Interviewer: The target is a universal stress protein from a Candidatus Rokubacteria bacterium.

Target sequence: MLGDAASPTPFGPQEALMTTAASTMPFKRILVPVDGSDHGFHAARTAARLARAFDAKLTLLTVYDAPSAALGEPNYSAALSQALDHARGLIDEARQAVRDAGGPEPEVEWLGGSPADTIIEVAKDGGYDLIVMGTHGRGRLTAALLGSVSNAVAARAGRPVLVVGDGR

Starting minibinder sequence: DEIIVEFPLSGESKKGRIGPAKLLMPKRQFMEILNAEDAGEALREFRRALEKIEEVLREVVEAEE

The two are predicted to dock like this:
């Protein structure tokens, strides 16, 4: 019995050292910011299919406007509760969009702050290797333009951003 | 400061619009691929990932018709 150490010695360390680039698809943790726009939900549906294709984990993030502490109570607590209820609703819709597209059950996060900075911090701190975003949150833009949030995230996050849009 | 990979696939559906997609990749990350010990293998893996993204985008267009 002791002479048969094949499992812990001959195969364990060698197989760990044989972890190859072929087993490391570049996209294993996908972050999808959602803002309640149709482009944002389209990005979530696209990310759902990407997560299946790459066997990746998916996280939905909504960034809400945190109320100013200068409001004082009870106005601060009331404003915060309303912001959290709205964020929860957006996340629930995005989760449904992911399910409808056949994606894995996502992790969910909602955080207060400015959108671009919060997305950048979450992507870095959580070790996300792909961010999937819509071209713009609201309104029509030409197909060549990026929204201010997606442009800032792409410039600063330090990881790839897939921007999906409507071609117009 | 960024490398842009365009996926010119586009389509329209009754419930949404699907336009071209762009992968905006940090220049540093792309240089890591080019500077890899086996850059040929690293580039092939990157190309395979891009092909998989393209296939997914094509499936999205088809599914949303």
């Amino acid at each position: 019995m002791l002479g048969d150490a094949a499992s812990p010695t001959p195969f364990g360390p060698q197989e760990a050292l044989m972890t190859t680039a072929a087993s490391t698809m570049p996209f294993k943790r996908i972050l999808v910011p959602v803002d309640g726009s149709d482009h944002g939900f389209h990005a979530a549906r696209t990310a759902a299919r990407l997560a299946r294709a790459f066997d990746a984990k998916l996280t939905l993030l909504t960034v809400y406007d945190a109320p100013s502490a200068a409001l004082g109570e009870p106005n601060y607590s009331a404003a915060l509760s309303q912001a959290l209820d709205h964020a929860r609703g957006l996340i629930d819709e995005a989760r449904q969009a992911v399910r409808d597209a056949g994606g894995p059950e996502p992790e969910v996060e909602w955080l207060g702050g400015s959108p671009a900075d919060t997305i950048i911090e979450v992507a870095k701190d959580g070790g996300y290797d792909l961010i999937v975003m819509g071209t713009h949150g609201r309104g029509r833009l030409t197909a060549a333009l990026l929204g201010s949030v997606s442009n800032a995230v792409a410039a600063r996050a330090g990881r790839p951003v897939l921007v999906v849009g409507d071609g117009r | 400061d960024e490398i842009i990979v365009e996926f010119p696939l586009s389509g329209e559906s009754k419930k949404g619009r699907i336009g071209p997609a762009k992968l905006l990749m940090p220049k540093r990350q792309f240089m890591e691929i080019l500077n890899a010990e086996d850059a040929g293998e690293a580039l092939r893996e990157f190309r395979r990932a891009l092909e998989k993204i393209e296939e997914v985008l094509r499936e999205v267009v088809e599914a949303e018709e």

Designer: Every structure and outcome here is a computed prediction, and none has been tested experimentally.

Interviewer: What does I18T+P20E+L24F do?

Designer: It is predicted to bind more tightly and becomes the baseline. All three mutations lie in the binder's second strand, which pairs with a target strand. Phe24 keeps leucine's contacts with target Ala154 and Val163, and its larger ring also reaches Leu146. Glu20 hydrogen bonds to the backbone at target Leu141 and Gly165, where proline, lacking an amide hydrogen, only grazed the surface. Thr18 gives up isoleucine's contact with target His42. No single mutation can be credited.

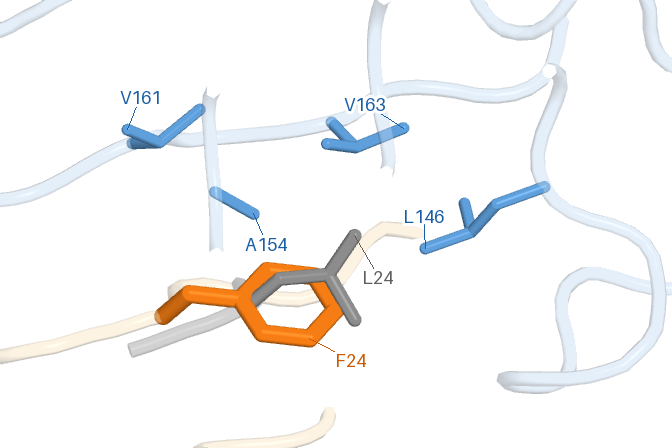
L24F beside target Leu146, Ala154, Val161 and Val163, with the old side chain gray, the new one orange and target residues blue. Only one of the repeated predictions is pictured each time, with dashes for its possible hydrogen bonds; the discussion ignores those that don't recur across predictions.

Interviewer: How does K22E+F24M+A49V compare?

Designer: Predicted binding is about the same, so the baseline stays. Glu22 loses lysine's contacts with target Leu141, and Met24 loses the ring's contacts with Leu146 and Val163, but both keep their backbone hydrogen bonds. In the binder's second helix, Val49 adds target Phe27 to its contact with Phe54, which may offset those losses.

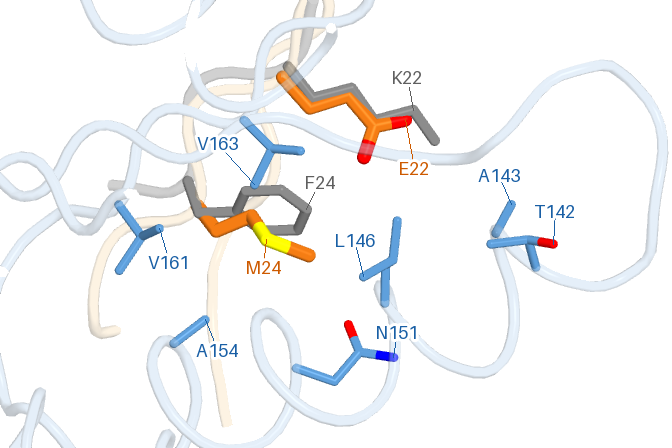
F24M and K22E near target Thr142, Ala143, Leu146, Ala154 and Val163.

Interviewer: And R17I+F24V?

Designer: The modelled interface is no better or worse, and neither mutation is kept. On the binder's second strand, Ile17 rests against target His42 and Asp166, whereas arginine only brushed the target's tail. The smaller Val24 loses target Leu146 and Val163 but retains Ala154 and the backbone bond to Val161.

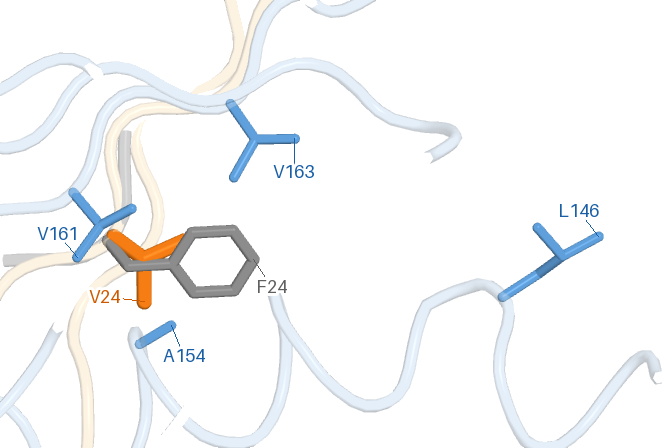
F24V among target Leu146, Ala154, Val161 and Val163.

Interviewer: What happens with F46G?

Designer: It is predicted to weaken binding, so Phe46 stays. That ring, in the binder's second helix, lies against target Met25, which glycine hardly reaches. Glycine also favors helices poorly, so the cost could come from the binder's fold as well as the lost hydrophobic contact.

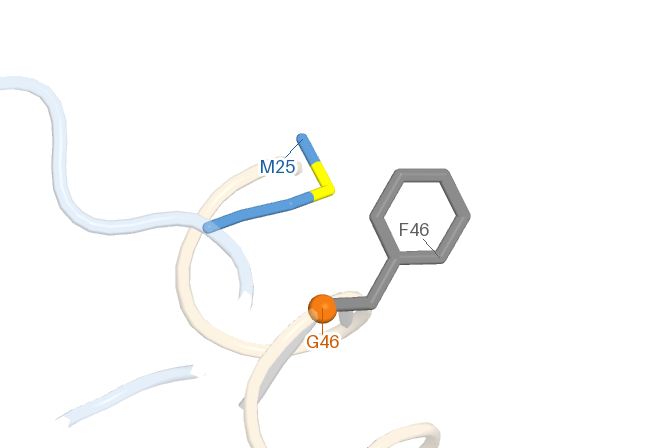
F46G next to target Met25.

Interviewer: What about R17F+A49V?

Designer: It performs on a par with the baseline in silico and is set aside. Phe17 spreads over target Asp38, His39, His42 and Asp166, and Val49 adds target Met25 and Phe27. More contact brings no gain, perhaps because the new ring covers polar groups that prefer water.

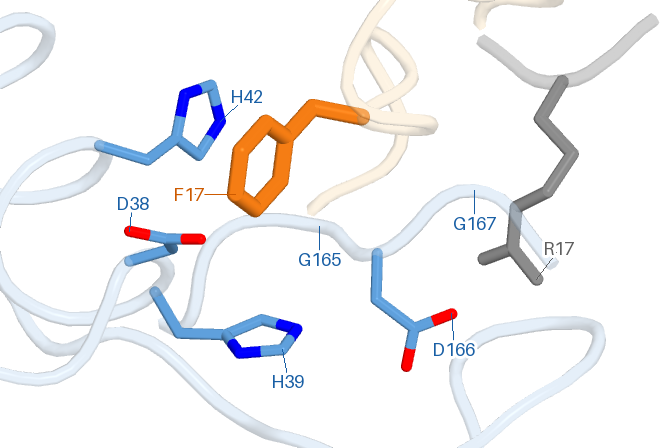
R17F near target Asp38, His39, His42 and Asp166, with the old binder laid onto the new pose.

Interviewer: How does A21G+K22V fare?

Designer: Predicted binding holds level, and the baseline stands. Gly21 loses most of alanine's contact with target Val164. Val22 trades lysine's hydrogen bond to target Leu141 for broader packing along Leu141, Thr142 and Ala143. A loss and a gain on this strand may be cancelling.

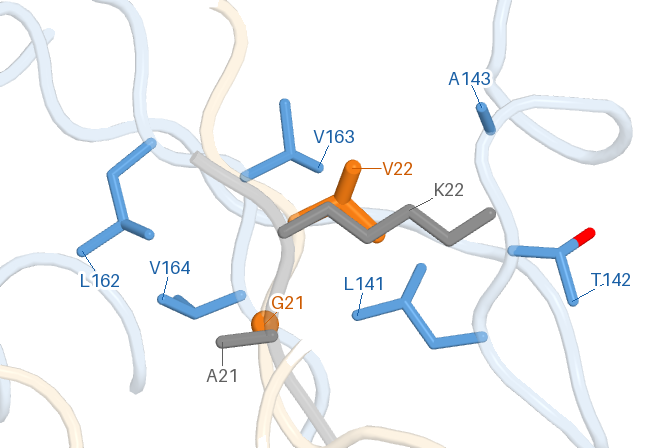
K22V and A21G beside target Leu141 to Ala143 and Leu162 to Val164.

Interviewer: And K22I+M25V?

Designer: This pair is predicted to stabilize the complex, and both mutations enter the baseline. Ile22 gives up lysine's hydrogen bond but sits against target Leu141 and Thr142, keeping the backbone bond to Val163. Val25 makes no steady target contact, and the methionine made little. Binder Phe24 also gains target Ala143. Both new residues are beta-branched and may steady the strand, though their contributions cannot be separated.

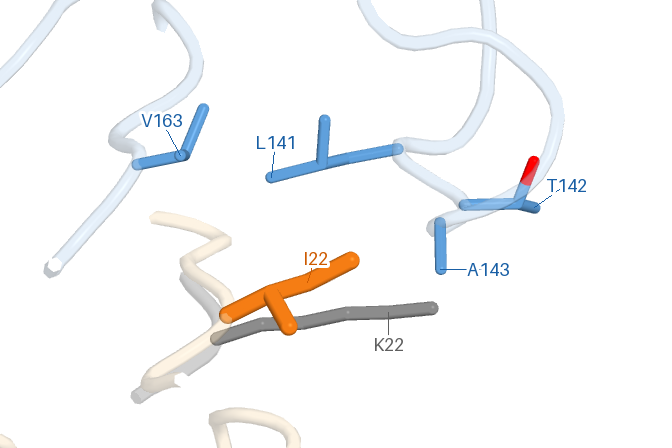
K22I with target Leu141, Thr142, Ala143 and Val163.

Interviewer: What does A49K do?

Designer: It leaves predicted stability about where it was and is not adopted. Lys49 keeps the contact with target Phe54 and adds Phe27, presumably through the hydrocarbon part of its side chain. This helix position seems to accept larger residues without rewarding them.

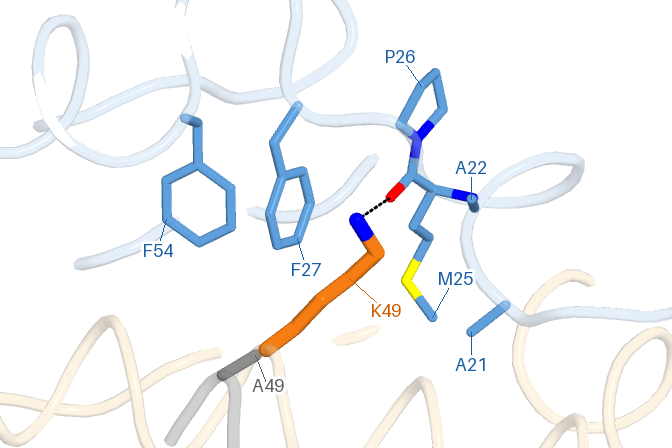
A49K near target Met25, Pro26, Phe27 and Phe54.

Interviewer: And E20I?

Designer: The modelled interface is essentially as good as before, so Glu20 remains. Isoleucine loses the hydrogen bond to target Leu141 but keeps the backbone bond to Gly165. Binder Gly19 now bonds to the Leu141 backbone, which may compensate.

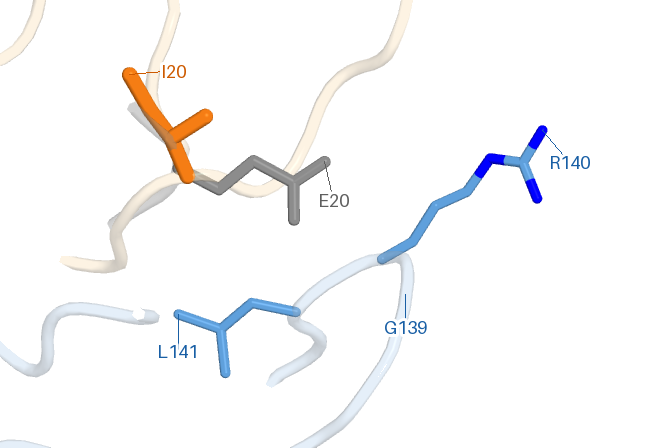
E20I beside target Gly139, Arg140 and Leu141.

Interviewer: What comes of V56E+E59F?

Designer: This candidate underperforms in silico and is dropped. Both sites are in the binder's second helix, facing a target helix. Glu56 retains valine's contacts with target Arg49 and Leu50, adding Ala53 and a salt bridge to Arg49. Phe59 leans on that arginine, which glutamate only skimmed, while binder Val60 shifts from target Thr46 to Arg49. Placing a charge against Leu50 may cost more than the salt bridge returns, but either mutation could be responsible.

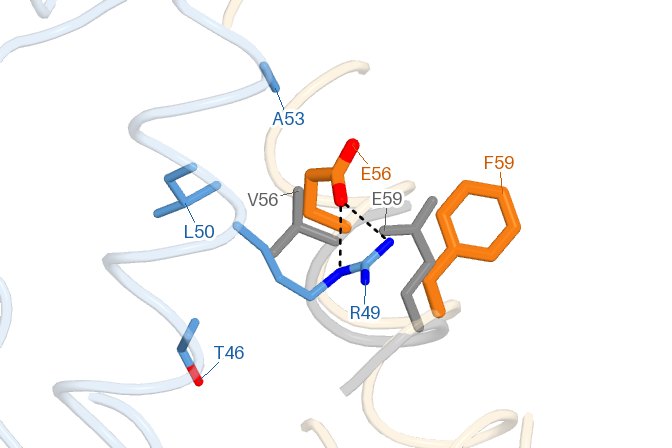
V56E and E59F facing target Thr46, Arg49, Leu50 and Ala53.

Interviewer: How about P26Y?

Designer: It is predicted to bind much more weakly, so Pro26 stays. At the end of the binder's second strand, proline nestles against target Gly158, Arg159 and Pro160. Tyrosine hydrogen bonds to the backbone of target Ala155 and Gly158 but abandons Arg159 and Pro160, and binder Phe7 loses target Leu162. Proline's compact shape and rigid backbone probably matter more than the added bonds.

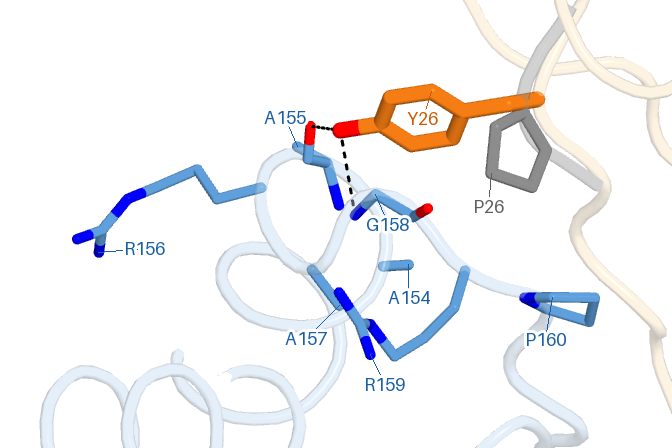
P26Y along the target segment from Ala154 to Pro160.

Interviewer: And E2Q+F7L+D38I?

Designer: The modelled interface deteriorates sharply, and none is kept. Near the binder's N-terminus, Gln2 gains a hydrogen bond to the backbone of target Ala154, which glutamate only brushed. Leu7, in the first strand, scarcely reaches target Leu162, where phenylalanine made firm contact. Loop position 38 has no steady target contact either way. These small changes hardly explain so large a drop, and the binder's own fold may be involved.

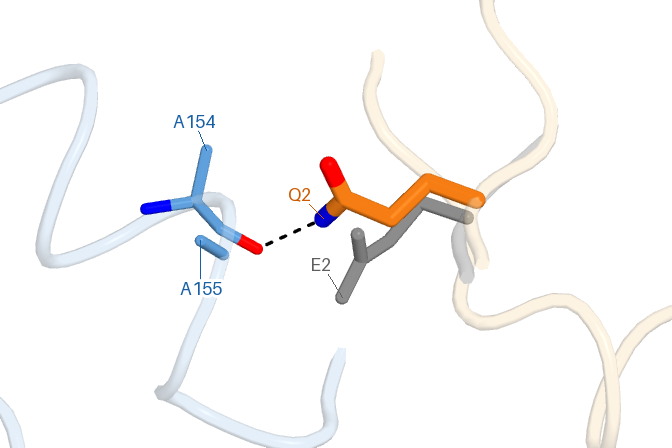
E2Q beside target Ala154 and Ala155.

Interviewer: What about L23V+E45F?

Designer: It is predicted to destabilize the complex greatly, so the baseline holds. Val23, in the pairing strand, still meets target Leu162 as leucine did, although binder Phe7 loses that contact. Position 45, in the second helix, has no steady target contact before or after. The contacts leave the size of the loss unexplained.

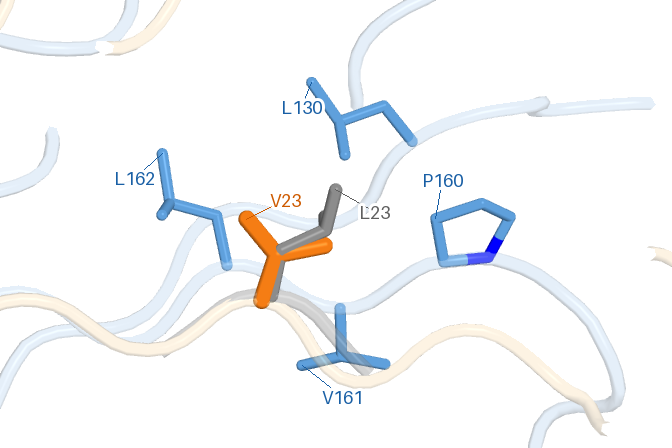
L23V near target Leu130, Pro160, Val161 and Leu162.

Interviewer: And I3E?

Designer: It outperforms the baseline in silico and replaces it. Neither residue at this N-terminal loop position steadily touches the target, so the effect seems indirect. Binder Glu2 gains a backbone bond with target Ala155, and binder Thr18 and Glu20 engage target Arg168. Meanwhile binder Phe7 loses target Leu162, and binder Glu64 loses its salt bridge to target Arg45. Glutamate may suit an exposed site better, but the cause is uncertain.

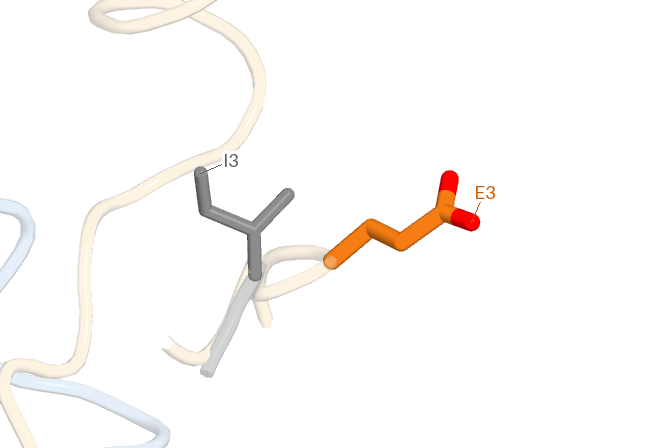
I3E, with the old binder laid onto the new pose and no target residue close enough to draw.

Interviewer: How does E20L+A36N+E37R do?

Designer: Predicted binding is little changed, and the baseline stays. Leu20 loses the hydrogen bond to target Leu141 and the salt bridge to Arg168, but lies against Arg140 and Leu141 and keeps the Gly165 backbone bond. In the binder's loop, position 36 remains marginal and Arg37 lets go of target Met18. As with E20I, glutamate's polar contacts appear replaceable.

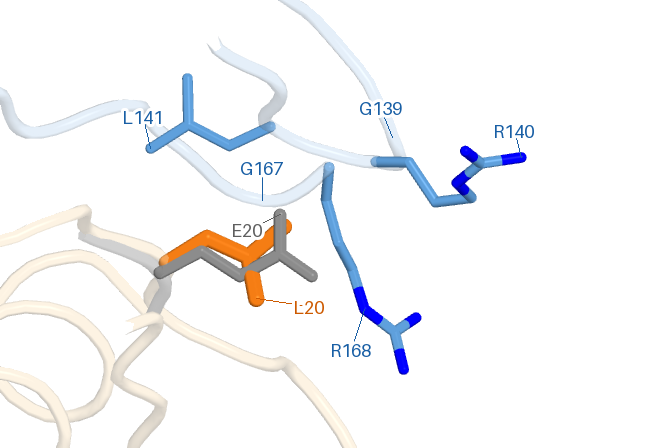
E20L near target Arg140, Leu141, Gly167 and Arg168.

Interviewer: What does L23V do alone?

Designer: It roughly matches the baseline in silico and is not kept. The shorter valine only grazes target Leu162, yet this is tolerated. That points to E45F, or the combination, as the source of the earlier loss, although the baseline has since changed.

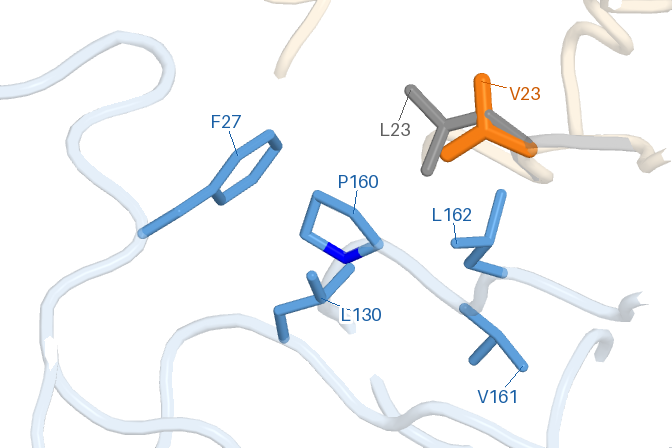
L23V with target Phe27, Leu130, Pro160, Val161 and Leu162.

Interviewer: And F24L+E37L?

Designer: The complex is predicted to be about equally stable, so the baseline remains. Leu24 keeps target Ala154 and the Val161 backbone bond but loses Ala143, Leu146 and Val163, while Leu37 slips off target Met18. New contacts from binder Asp1, Ile4 and Glu6 may compensate. The ring at position 24 therefore looks optional.

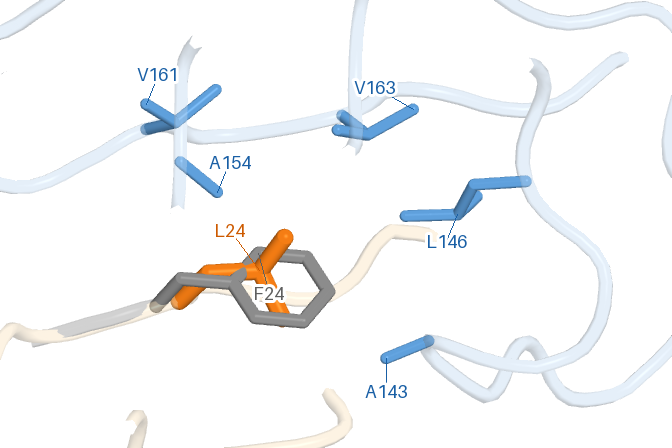
F24L among target Ala143, Leu146, Ala154, Val161 and Val163.

Interviewer: What happens with A21N+P26W+E64M?

Designer: It underperforms severely in silico and is dropped. The binder cannot be placed reliably, so its new contacts are unknown. In the baseline, Ala21 fits against target Leu162 and Val164, Pro26 meets the loop at target Gly158 to Pro160, and Glu64 hydrogen bonds to target His42. The bulky Trp26 is a suspect given P26Y, but a polar Asn21 in a hydrophobic spot or the loss of Glu64 could contribute.

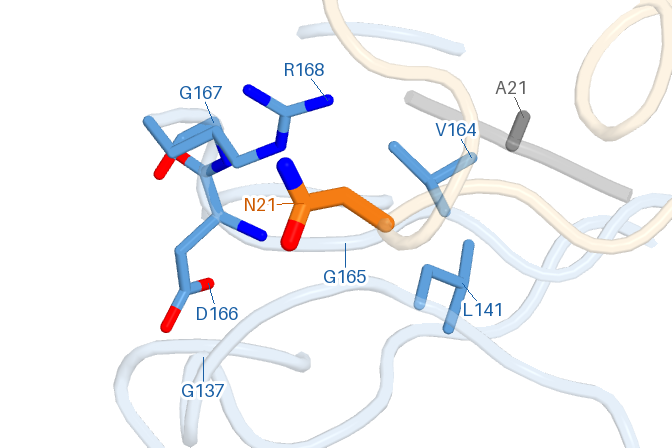
A21N near target Leu141 and Val164 to Arg168, with the variant laid onto the earlier design's pose.

Interviewer: And R28E?

Designer: It makes no appreciable difference to predicted binding, and Arg28 stays. In the binder's first helix, arginine hydrogen bonds to the backbone of target Gly158, while glutamate makes no steady contact. That bond seems to be worth little, perhaps because water can replace it.

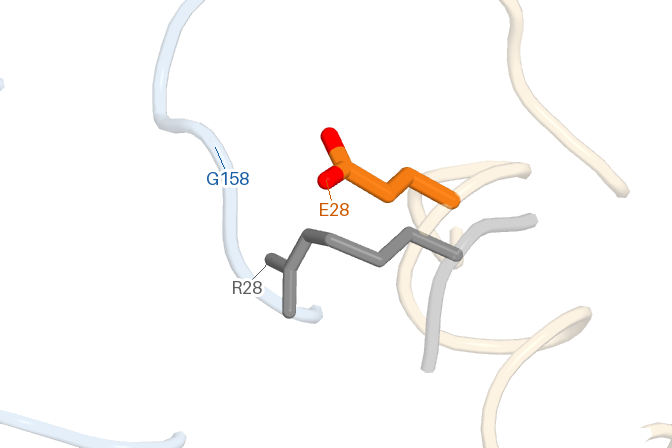
R28E beside target Gly158.

Interviewer: Which design comes out best overall?

Designer: The one carrying I3E+I18T+P20E+K22I+L24F+M25V. It is predicted to bind far more tightly than the starting design, with a confidently modelled interface.

Final sequence: DEEIVEFPLSGESKKGRTGEAILFVPKRQFMEILNAEDAGEALREFRRALEKIEEVLREVVEAEE

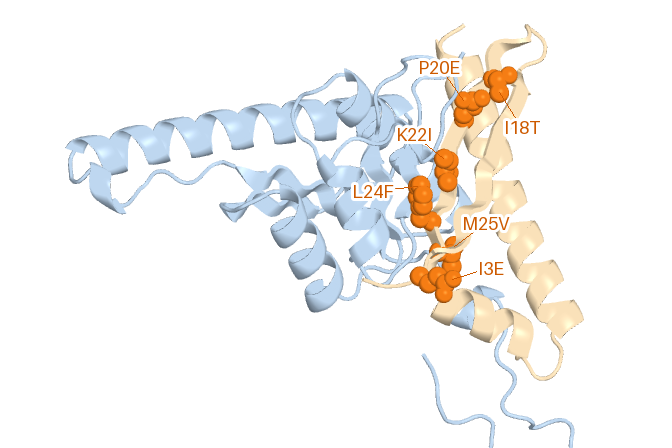
The whole final complex, with the target pale blue, the binder pale orange and the side chains that differ from the start as orange spheres.

Interviewer: What does this target want from a binder?

Designer: The predictions favor a strand whose positions 20, 22 and 24 pair through the backbone with target Gly165, Val163 and Val161. Those bonds persist through many side-chain changes. Position 20 accepts glutamate, isoleucine or leucine. The best design has beta-branched residues at 22 and 25, and a small alanine at 21 against target Leu162 and Val164. Position 24 suits a hydrophobic residue against target Ala154, with phenylalanine reaching furthest but not essential. Proline is favored at 26, against target Gly158 to Pro160.

On the binder's second helix, the predictions favor keeping Phe46 against target Met25. Nonpolar Ile53, Val56 and Val60 cover target Phe54, Leu50 and Thr46, although only Val56 is varied here. Away from the interface, glutamate is preferred to isoleucine at binder position 3.

The models argue against a large aromatic at 26 and glycine at 46. Less certainly, because these come in combinations, they disfavor a charge at 56, a smaller residue at 7, and hydrophobic replacements for the binder's Asp38 and Glu45. Extra contacts at 17 or 49 bring no predicted gain, and a new hydrogen bond or salt bridge is no assurance of one.